The site on this target, a TIGR02450 family Trp-rich protein from Gammaproteobacteria, mixes positive charge with exposed backbone and scattered nonpolar groups. Lysines and arginines project from its loops and short helices, and an antibody Fv has to fit among side chains that are costly to take out of water. All structures here are models, and every verdict on binding is computed from them rather than measured.

Target sequence: MNRIHPKALYGSKWTKTHVEGKERHFMVIDVEFDENQKVTRCLIQAVINHRLFPIDWRELKNQENWIMGWK

Starting Fv: VH: QVQLVQSGAEVKKPGSSVKVSCKASGGTFEDDNYSWVRQAPGQGLEYLGWIDLYYLAAKYNEKFKGRVTITADKSTSTAYMELSSLRSEDTAVYYCARDDHLSDNPLSFYAYWGQGTMVTVSS VL: DVVMTQSPLSLPVTLGQPASISCRSSQSLLDDNGYTFLYWFQQRPGQSPRRLIYKVSDRSSGVPDRFSGSGSGTDFTLKISRVEAEDVGVYYCMQTRHEPDTFGQGTKLEIK

Co-folded model of the target and the binder:
């Protein structure tokens, strides 16, 4: 598992392990929190084409699908 | 205030297993991680592994892989560490630690520590 | 495994005087996002470890401002501006950048 702190999500860099359509590298570009400091929105952007994907931030914990950093 | 309360001291024979519990009280715990660390008498700190509470998936120090099992129960906010095939060198105080994901500052890992559980392995 | 090397291992200090503990890692603790995964812990005699500092220089809640952390990459320092009797204990640096998490050997601070 990737060890992630929610307050480190914004601007974080990620590599998808199963690359589709040349979308290998991603950056988290938006994170929103509720009054209880829970993440309510997480947007990740493919670097190559700027496509945006809503994601449950907990999916980034899964090392089978995501590597931390641009690798 | 978050408090981590561990199960009581244990005396074990070589070849047996021990399971230590770590119950969190206070605060909100849904996405924090638990880590396990031990300290042999008069020695330093040694990391055993950690568990993610969302997937209930553990990662282990390779030195202990095959003997250590880390689990958690979300409904009771309790983490567990089980060490099998005990040897005299496993005599140590075993600590749990928990991250603070509610902190405004990033990377607040190992923020809260339990009181420790002494495990003595002797024949 | 990343080796964390502390210096000194024994640190006798006069009350009210400053103290400084060095920690060096065998690999950089900086990640691709600019965060450095370096932590300091205090263990008073007979007690559990207590986190003093995370992310190189951020003090944990309730830690007095006489404790400060600094450094980058592989070279880190914990400073106590004026040592008090309650500061007696063993101090550990630790990293979480590279699995497995690893601790320094510890520095025993004593009042001389």

Binder residues carry the prefix H: or L: for the heavy or light chain and are numbered sequentially along each chain. Target residues have no prefix, so H5 is a target histidine.

In the starting model, CDR-H1 faces K38, W57 and R58, while CDR-H2 covers M1 to R3 and the helical residues R58 and K61. CDR-H3 follows the stretch from R3 to A8, and the light chain reaches R3, A8, S12, K13 and the C-terminal tail. Each variant is made from and compared with the incumbent, the best design so far.

Basically, H:S108N pushes predicted binding downward. This CDR-H3 serine only grazes H5, and the larger asparagine does the same, so the contacts do not explain the decline. The starting design remains the incumbent.

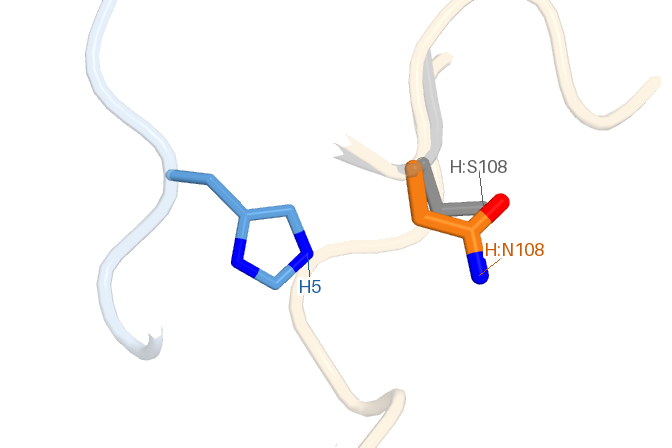
H:S108N beside target H5, with the old side chain in gray, the new one in orange and the target residue in blue. In every panel, a dashed line is a polar contact in that particular model; a bond that most other predictions lack is treated as absent in the text.

For the H:Y55V variant, predicted binding persists about unchanged. The CDR-H2 tyrosine lies against M1 and K61 and hydrogen-bonds to the R58 backbone, whereas valine rests on K61 and N62. Elsewhere, H:Y54 gains a hydrogen bond to E59, H:K59 replaces H:A57 against M1, and L:N33 lets go of S12 and K13. These gains and losses may roughly cancel, and the tyrosine is kept.

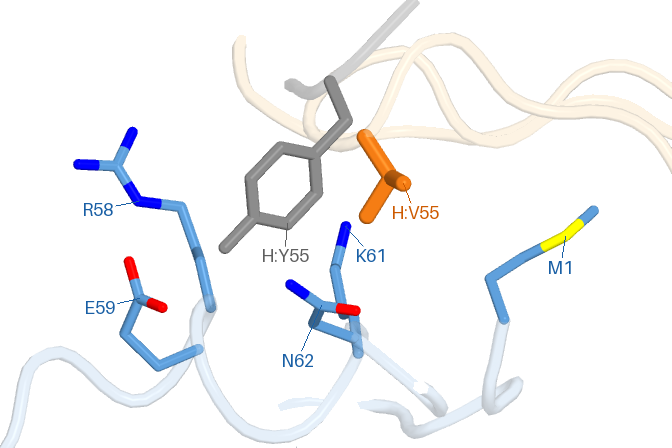
H:Y55V with target M1, R58, E59, K61 and N62.

The computed effect of H:S103Y with H:N105Y on binding is strongly detrimental. Both original CDR-H3 residues sit at the fringe of H5 and K7. H:Y103 only brushes K7, and H:Y105 bonds to H5 through its own backbone. Two bulky rings with little to lie against may disturb the loop, though their effects cannot be separated. Neither is retained.

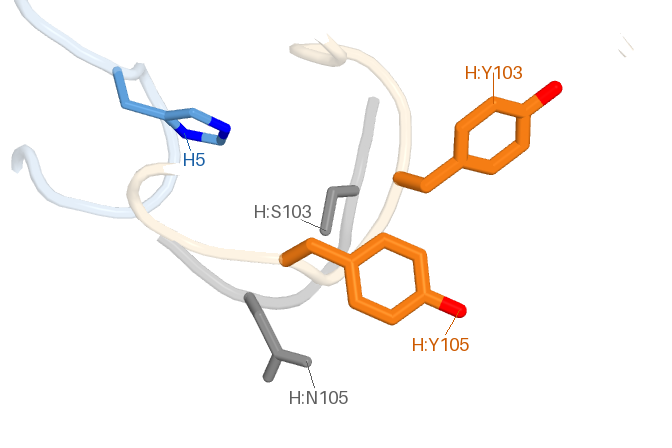
H:S103Y and H:N105Y with target H5.

For binding to the target, H:P106S with H:S108N is predicted to be severely detrimental. In the incumbent, the CDR-H3 proline nestles against helical K7 and A8. The variant cannot be placed reliably on the target, so its contacts are unknown. Because H:S108N alone costs less, losing the proline's rigid, nonpolar ring probably adds to the damage. The pair is dropped.

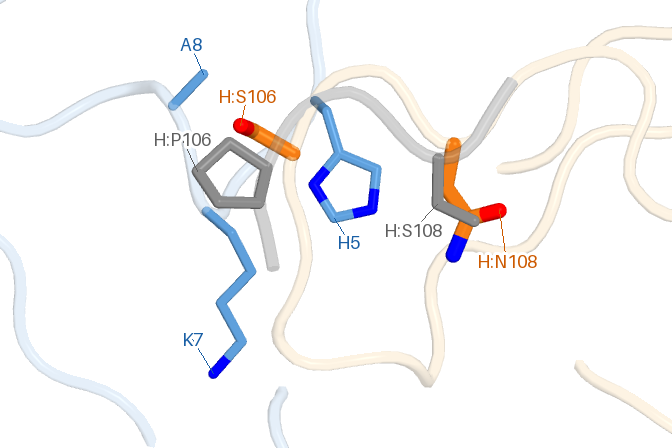
H:P106S and H:S108N with target H5, K7 and A8.

The L:D32N variant is expected to bind the target worse. The CDR-L1 aspartate touches G69, hydrogen-bonds to the W70 backbone and forms a salt bridge with K71. Asparagine, similar in size but neutral, retains only glancing contact with this tail, which suggests that the charge holds it in place. New bonds from H:S35 and H:D99 to R3 do not make up the difference, and the aspartate stays.

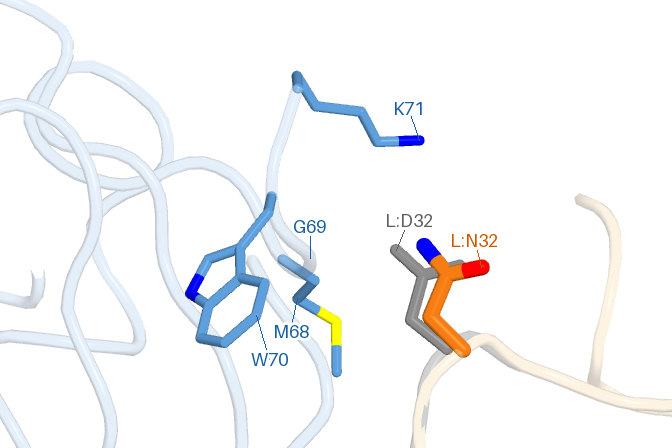
L:D32N with target M68, G69, W70 and K71.

L:F37R pushes modelled binding upward, and the variant becomes the incumbent. The CDR-L1 phenylalanine has no lasting contact with the target, and arginine just reaches R3 and M68. Meanwhile, R3 gains a hydrogen bond from H:S35 and a salt bridge with H:D99. The benefit may therefore be indirect, although the same bonds also appear with L:D32N and so do not guarantee an improvement.

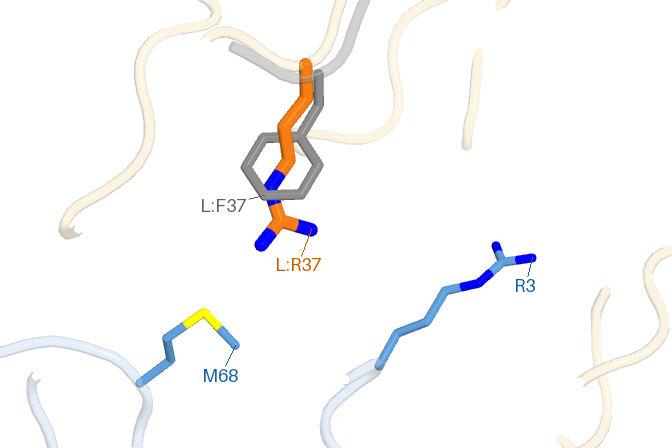
L:F37R with target R3 and M68.

For the H:A58V variant, predicted binding deteriorates. Alanine at this CDR-H2 position makes no persistent target contact, and valine adds only a faint one with M1. A β-branched side chain might fit the local structure less well, but the contacts show no clear cause. Alanine is retained.

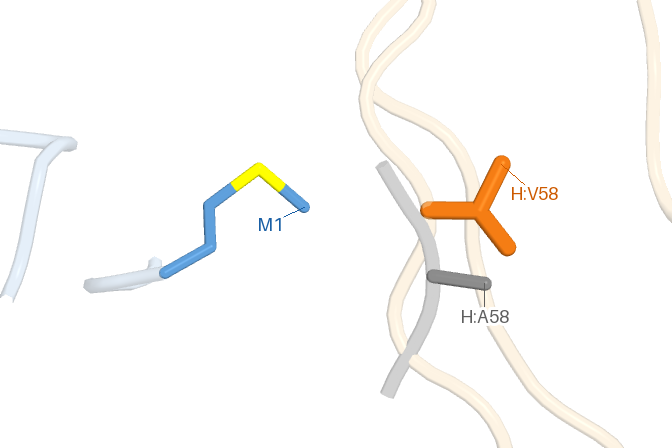
H:A58V beside target M1.

The effect of H:E30R with H:D31S on computed binding is detrimental. In the incumbent, H:E30 forms salt bridges with K38 and R58, while H:D31 pairs with R58 and leans on W57. The new arginine instead lies against N36 and bonds to its backbone, and the serine disengages. Although H:D32 picks up a salt bridge with K61, removing two CDR-H1 acids and adding a base plausibly mismatches this positive patch. Both mutations are discarded.

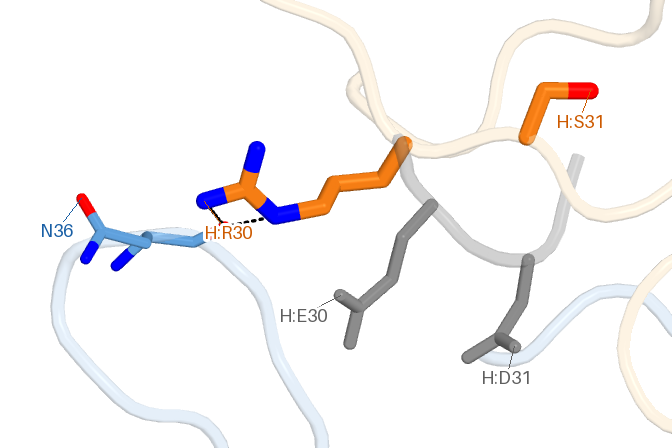
H:E30R and H:D31S near target N36, with the old binder superimposed on the new pose.

For predicted binding, H:P106W is highly detrimental. Tryptophan still contacts K7 and A8, but the H:S103 backbone loses its hydrogen bond to K7 and H:F109 comes away from H5. Together with the earlier serine variant, this suggests that proline supports a CDR-H3 shape that neither a small polar residue nor a large aromatic one reproduces. The incumbent stands.

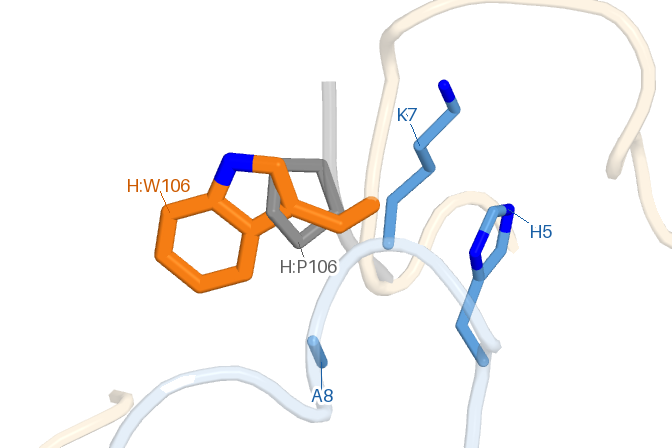
H:P106W with target H5, K7 and A8.

The L:D101L variant is predicted to bind the target about equally well. The CDR-L3 aspartate's salt bridge with R3 disappears, and leucine finds no stable partner. The H:S103 backbone bond to K7 also goes, while H:K59 bonds to Q63, the H:N105 backbone bonds to H5 and H:F109 reaches I4. These additions, and the continued pairing of R3 with H:D99, may cushion the loss. The mutation is not carried forward.

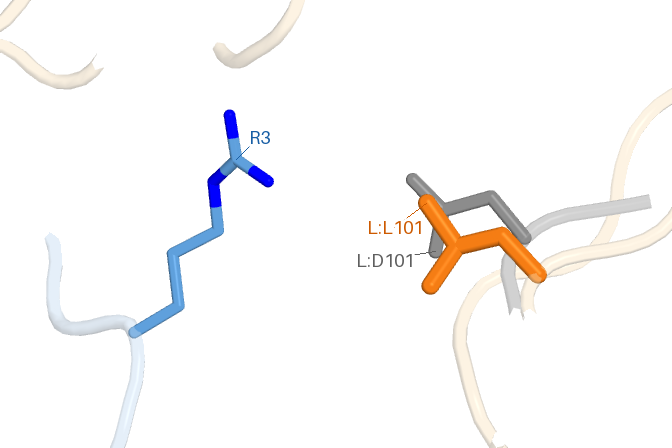
L:D101L beside target R3.

Basically, H:F109Q pushes computed binding sharply downward. The CDR-H3 phenylalanine lies against R3 and H5, whose flat side-chain groups suit an aromatic partner, whereas glutamine merely skims R3. R3 also loses H:S35 and H:D99, and H:D31 leaves W57. New bonds from H:D31 to K38 and from the H:N105 backbone to H5 do not compensate. The ring appears to organize the surroundings of R3, and it is kept.

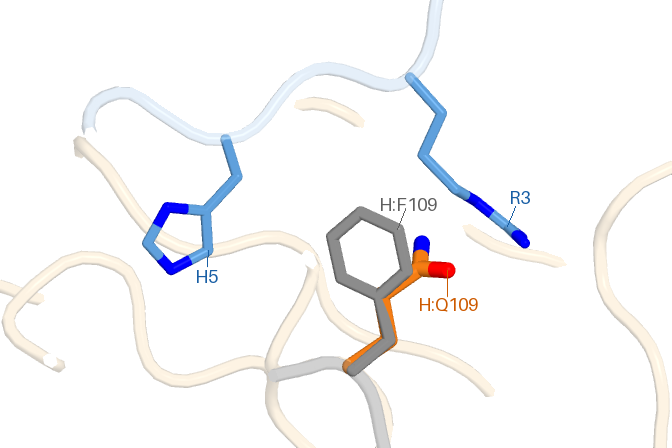
H:F109Q with target R3 and H5.

For the variant combining H:D52K and H:H101Y, predicted binding deteriorates greatly. In the incumbent, H:D52 of CDR-H2 contacts M1 and forms a salt bridge with K61, while H:H101 of CDR-H3 rests on H5 and P6 and bonds to the I4 backbone. No trustworthy arrangement of the mutated complex emerges. Repulsion between the new lysine and K61 is a plausible cause, but the larger ring may also contribute. Neither mutation is adopted.

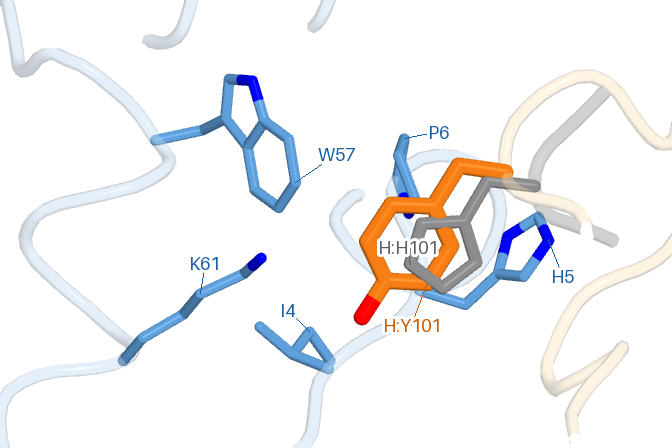
H:H101Y with target I4, H5, P6, W57 and K61.

The modelled effect of H:Y55A on binding is detrimental. Alanine gives up the tyrosine's hydrogen bond to the R58 backbone and its contact with K61. H:D31 also slips off W57, although H:F109 gains I4. Valine, tolerated in the starting design, lacks the hydrogen bond too but still reaches K61, so enough bulk to meet that lysine may be what matters. Tyrosine remains in place.

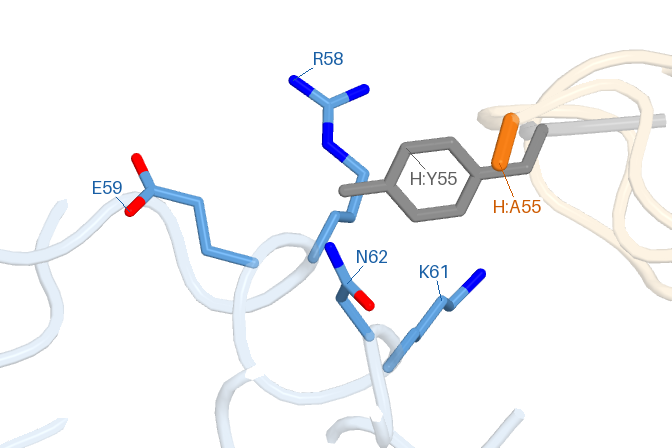
H:Y55A with target R58, E59, K61 and N62.

For binding to the target, H:S108N, now alongside L:F37R, is again predicted to be detrimental. Serine and asparagine both remain at the margin of H5, leaving the cause unexplained. The repeated result suggests a local preference for the smaller residue, which is retained.

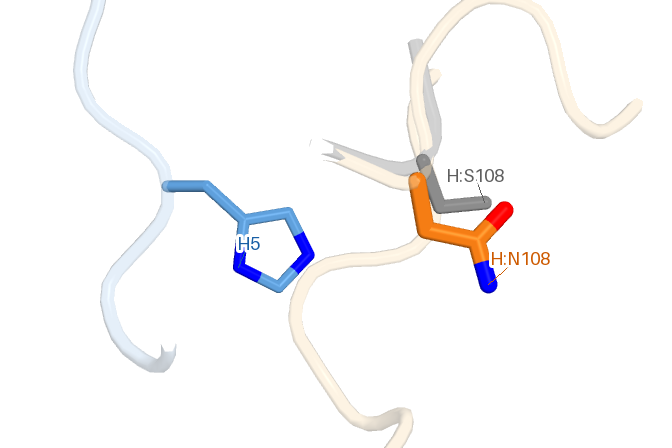
H:S108N beside target H5.

The variant carrying H:E30D and H:N105E is expected to bind better, and it becomes the incumbent. The shorter CDR-H1 acid keeps the salt bridge with K38 but not the one with R58. In CDR-H3, glutamate lightly touches H5 and K7, where asparagine only approaches H5. H:S103 gains a hydrogen bond to H5, and H:D104 loses its salt bridge with K7. This mixed exchange does not clearly explain the gain, and neither mutation can be credited alone.

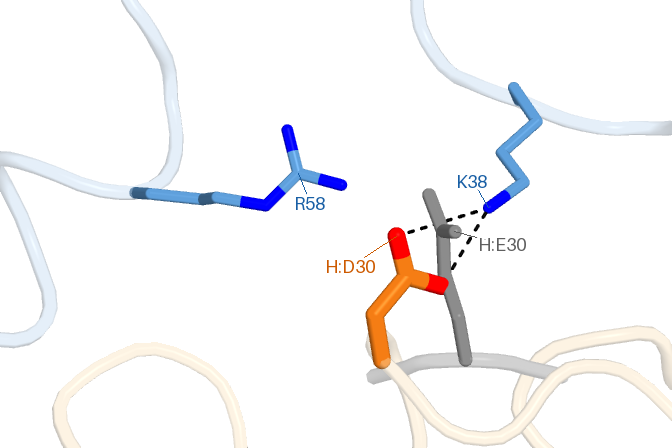
H:E30D with target K38 and R58.

H:E105V moves predicted binding essentially nowhere. Valine, like glutamate, has only marginal contact with H5 and K7. A negative charge at this position therefore seems unnecessary for the preceding gain, although replacing the asparagine could still have mattered. The incumbent keeps its glutamate.

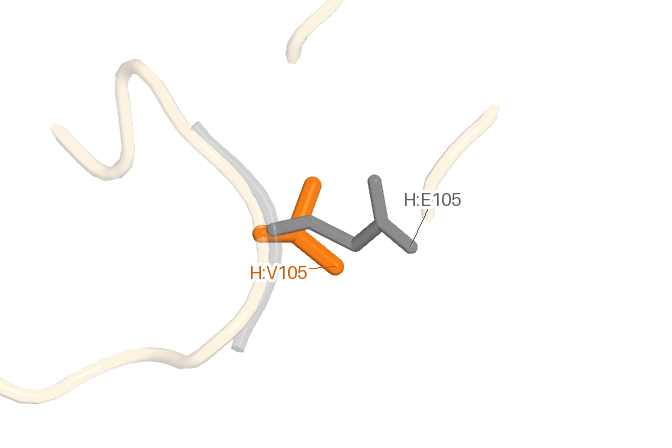
H:E105V, with no target residue near enough to be drawn.

For the variant with H:L107T and H:F109Y, computed binding deteriorates. Leucine grazes H5 and A8, and threonine only H5. Tyrosine preserves the ring contacts with R3 and H5 and adds a hydrogen bond to the H5 backbone, while the H:E105 backbone also bonds to H5. The cost of burying a hydroxyl, or of losing leucine's support within CDR-H3, could outweigh these bonds. The two cannot be told apart here, and the pair is set aside.

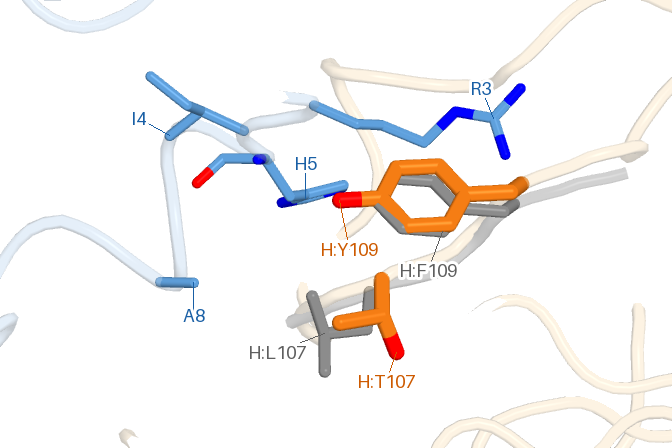
H:L107T and H:F109Y with target R3, I4, H5 and A8.

The predicted effect of H:H101M on binding is favorable, and the mutation is kept. Methionine lies against H5 and P6 as histidine does, but without the hydrogen bond to the I4 backbone. A flexible, nonpolar side chain may fit these two rings more closely and cost less to remove from water.

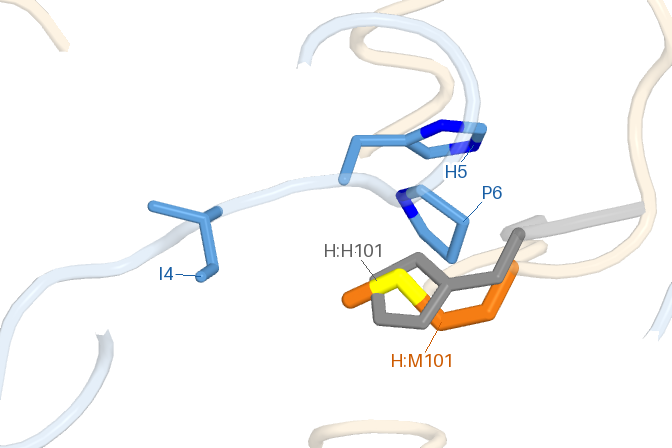
H:H101M with target I4, H5 and P6.

The best design overall carries H:E30D, H:H101M, H:N105E and L:F37R. It is predicted to bind far better than the starting Fv, and its interface is modelled with confidence.

Final Fv: VH: QVQLVQSGAEVKKPGSSVKVSCKASGGTFDDDNYSWVRQAPGQGLEYLGWIDLYYLAAKYNEKFKGRVTITADKSTSTAYMELSSLRSEDTAVYYCARDDMLSDEPLSFYAYWGQGTMVTVSS VL: DVVMTQSPLSLPVTLGQPASISCRSSQSLLDDNGYTRLYWFQQRPGQSPRRLIYKVSDRSSGVPDRFSGSGSGTDFTLKISRVEAEDVGVYYCMQTRHEPDTFGQGTKLEIK

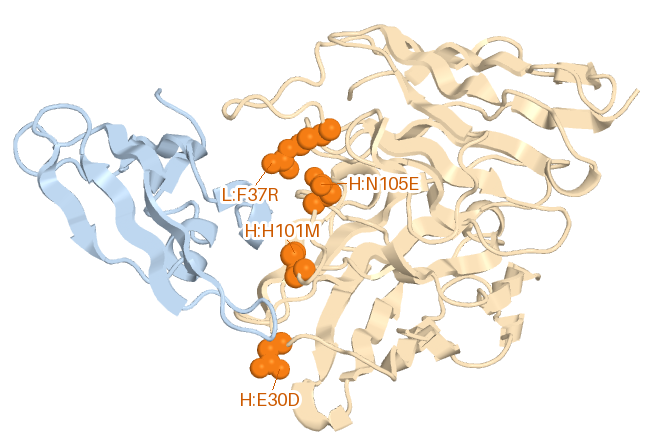
The whole final complex, with the target in pale blue, the binder in pale orange and the side chains that differ from the start as orange spheres.

The predictions favor a binder that fits closely along the target's N-terminal stretch and sets acids against the surrounding basic residues. In CDR-H3, this means an aromatic H:F109 against R3 and H5, a nonpolar H:M101 against H5 and P6, and the compact, rigid H:P106 against K7 and A8. In CDR-H2, position H:55 appears to need enough bulk to reach K61, and H:W50 covers M1 to R3, though it is never varied.

Among the acids, L:D32 opposite K71 has the most direct support. Those at H:30 and H:31, near K38 and R58, and at H:52, opposite K61, are supported only by paired mutations. R3 is held by H:S35 and H:D99, and with them present its salt bridge to L:D101 seems dispensable. Negative charge is thus favored at particular places rather than everywhere: H:105 accepts valine as readily as glutamate, and L:37 does better with arginine than with phenylalanine despite the basic target.

The predictions argue against replacing H:P106, removing the ring at H:109, neutralizing L:D32, trimming H:55 to alanine, or enlarging H:A58 and H:S108. With less certainty, they also disfavor bases at H:30 and H:52, paired tyrosines at H:103 and H:105, and the more polar combination of H:T107 and H:Y109, even though it adds hydrogen bonds.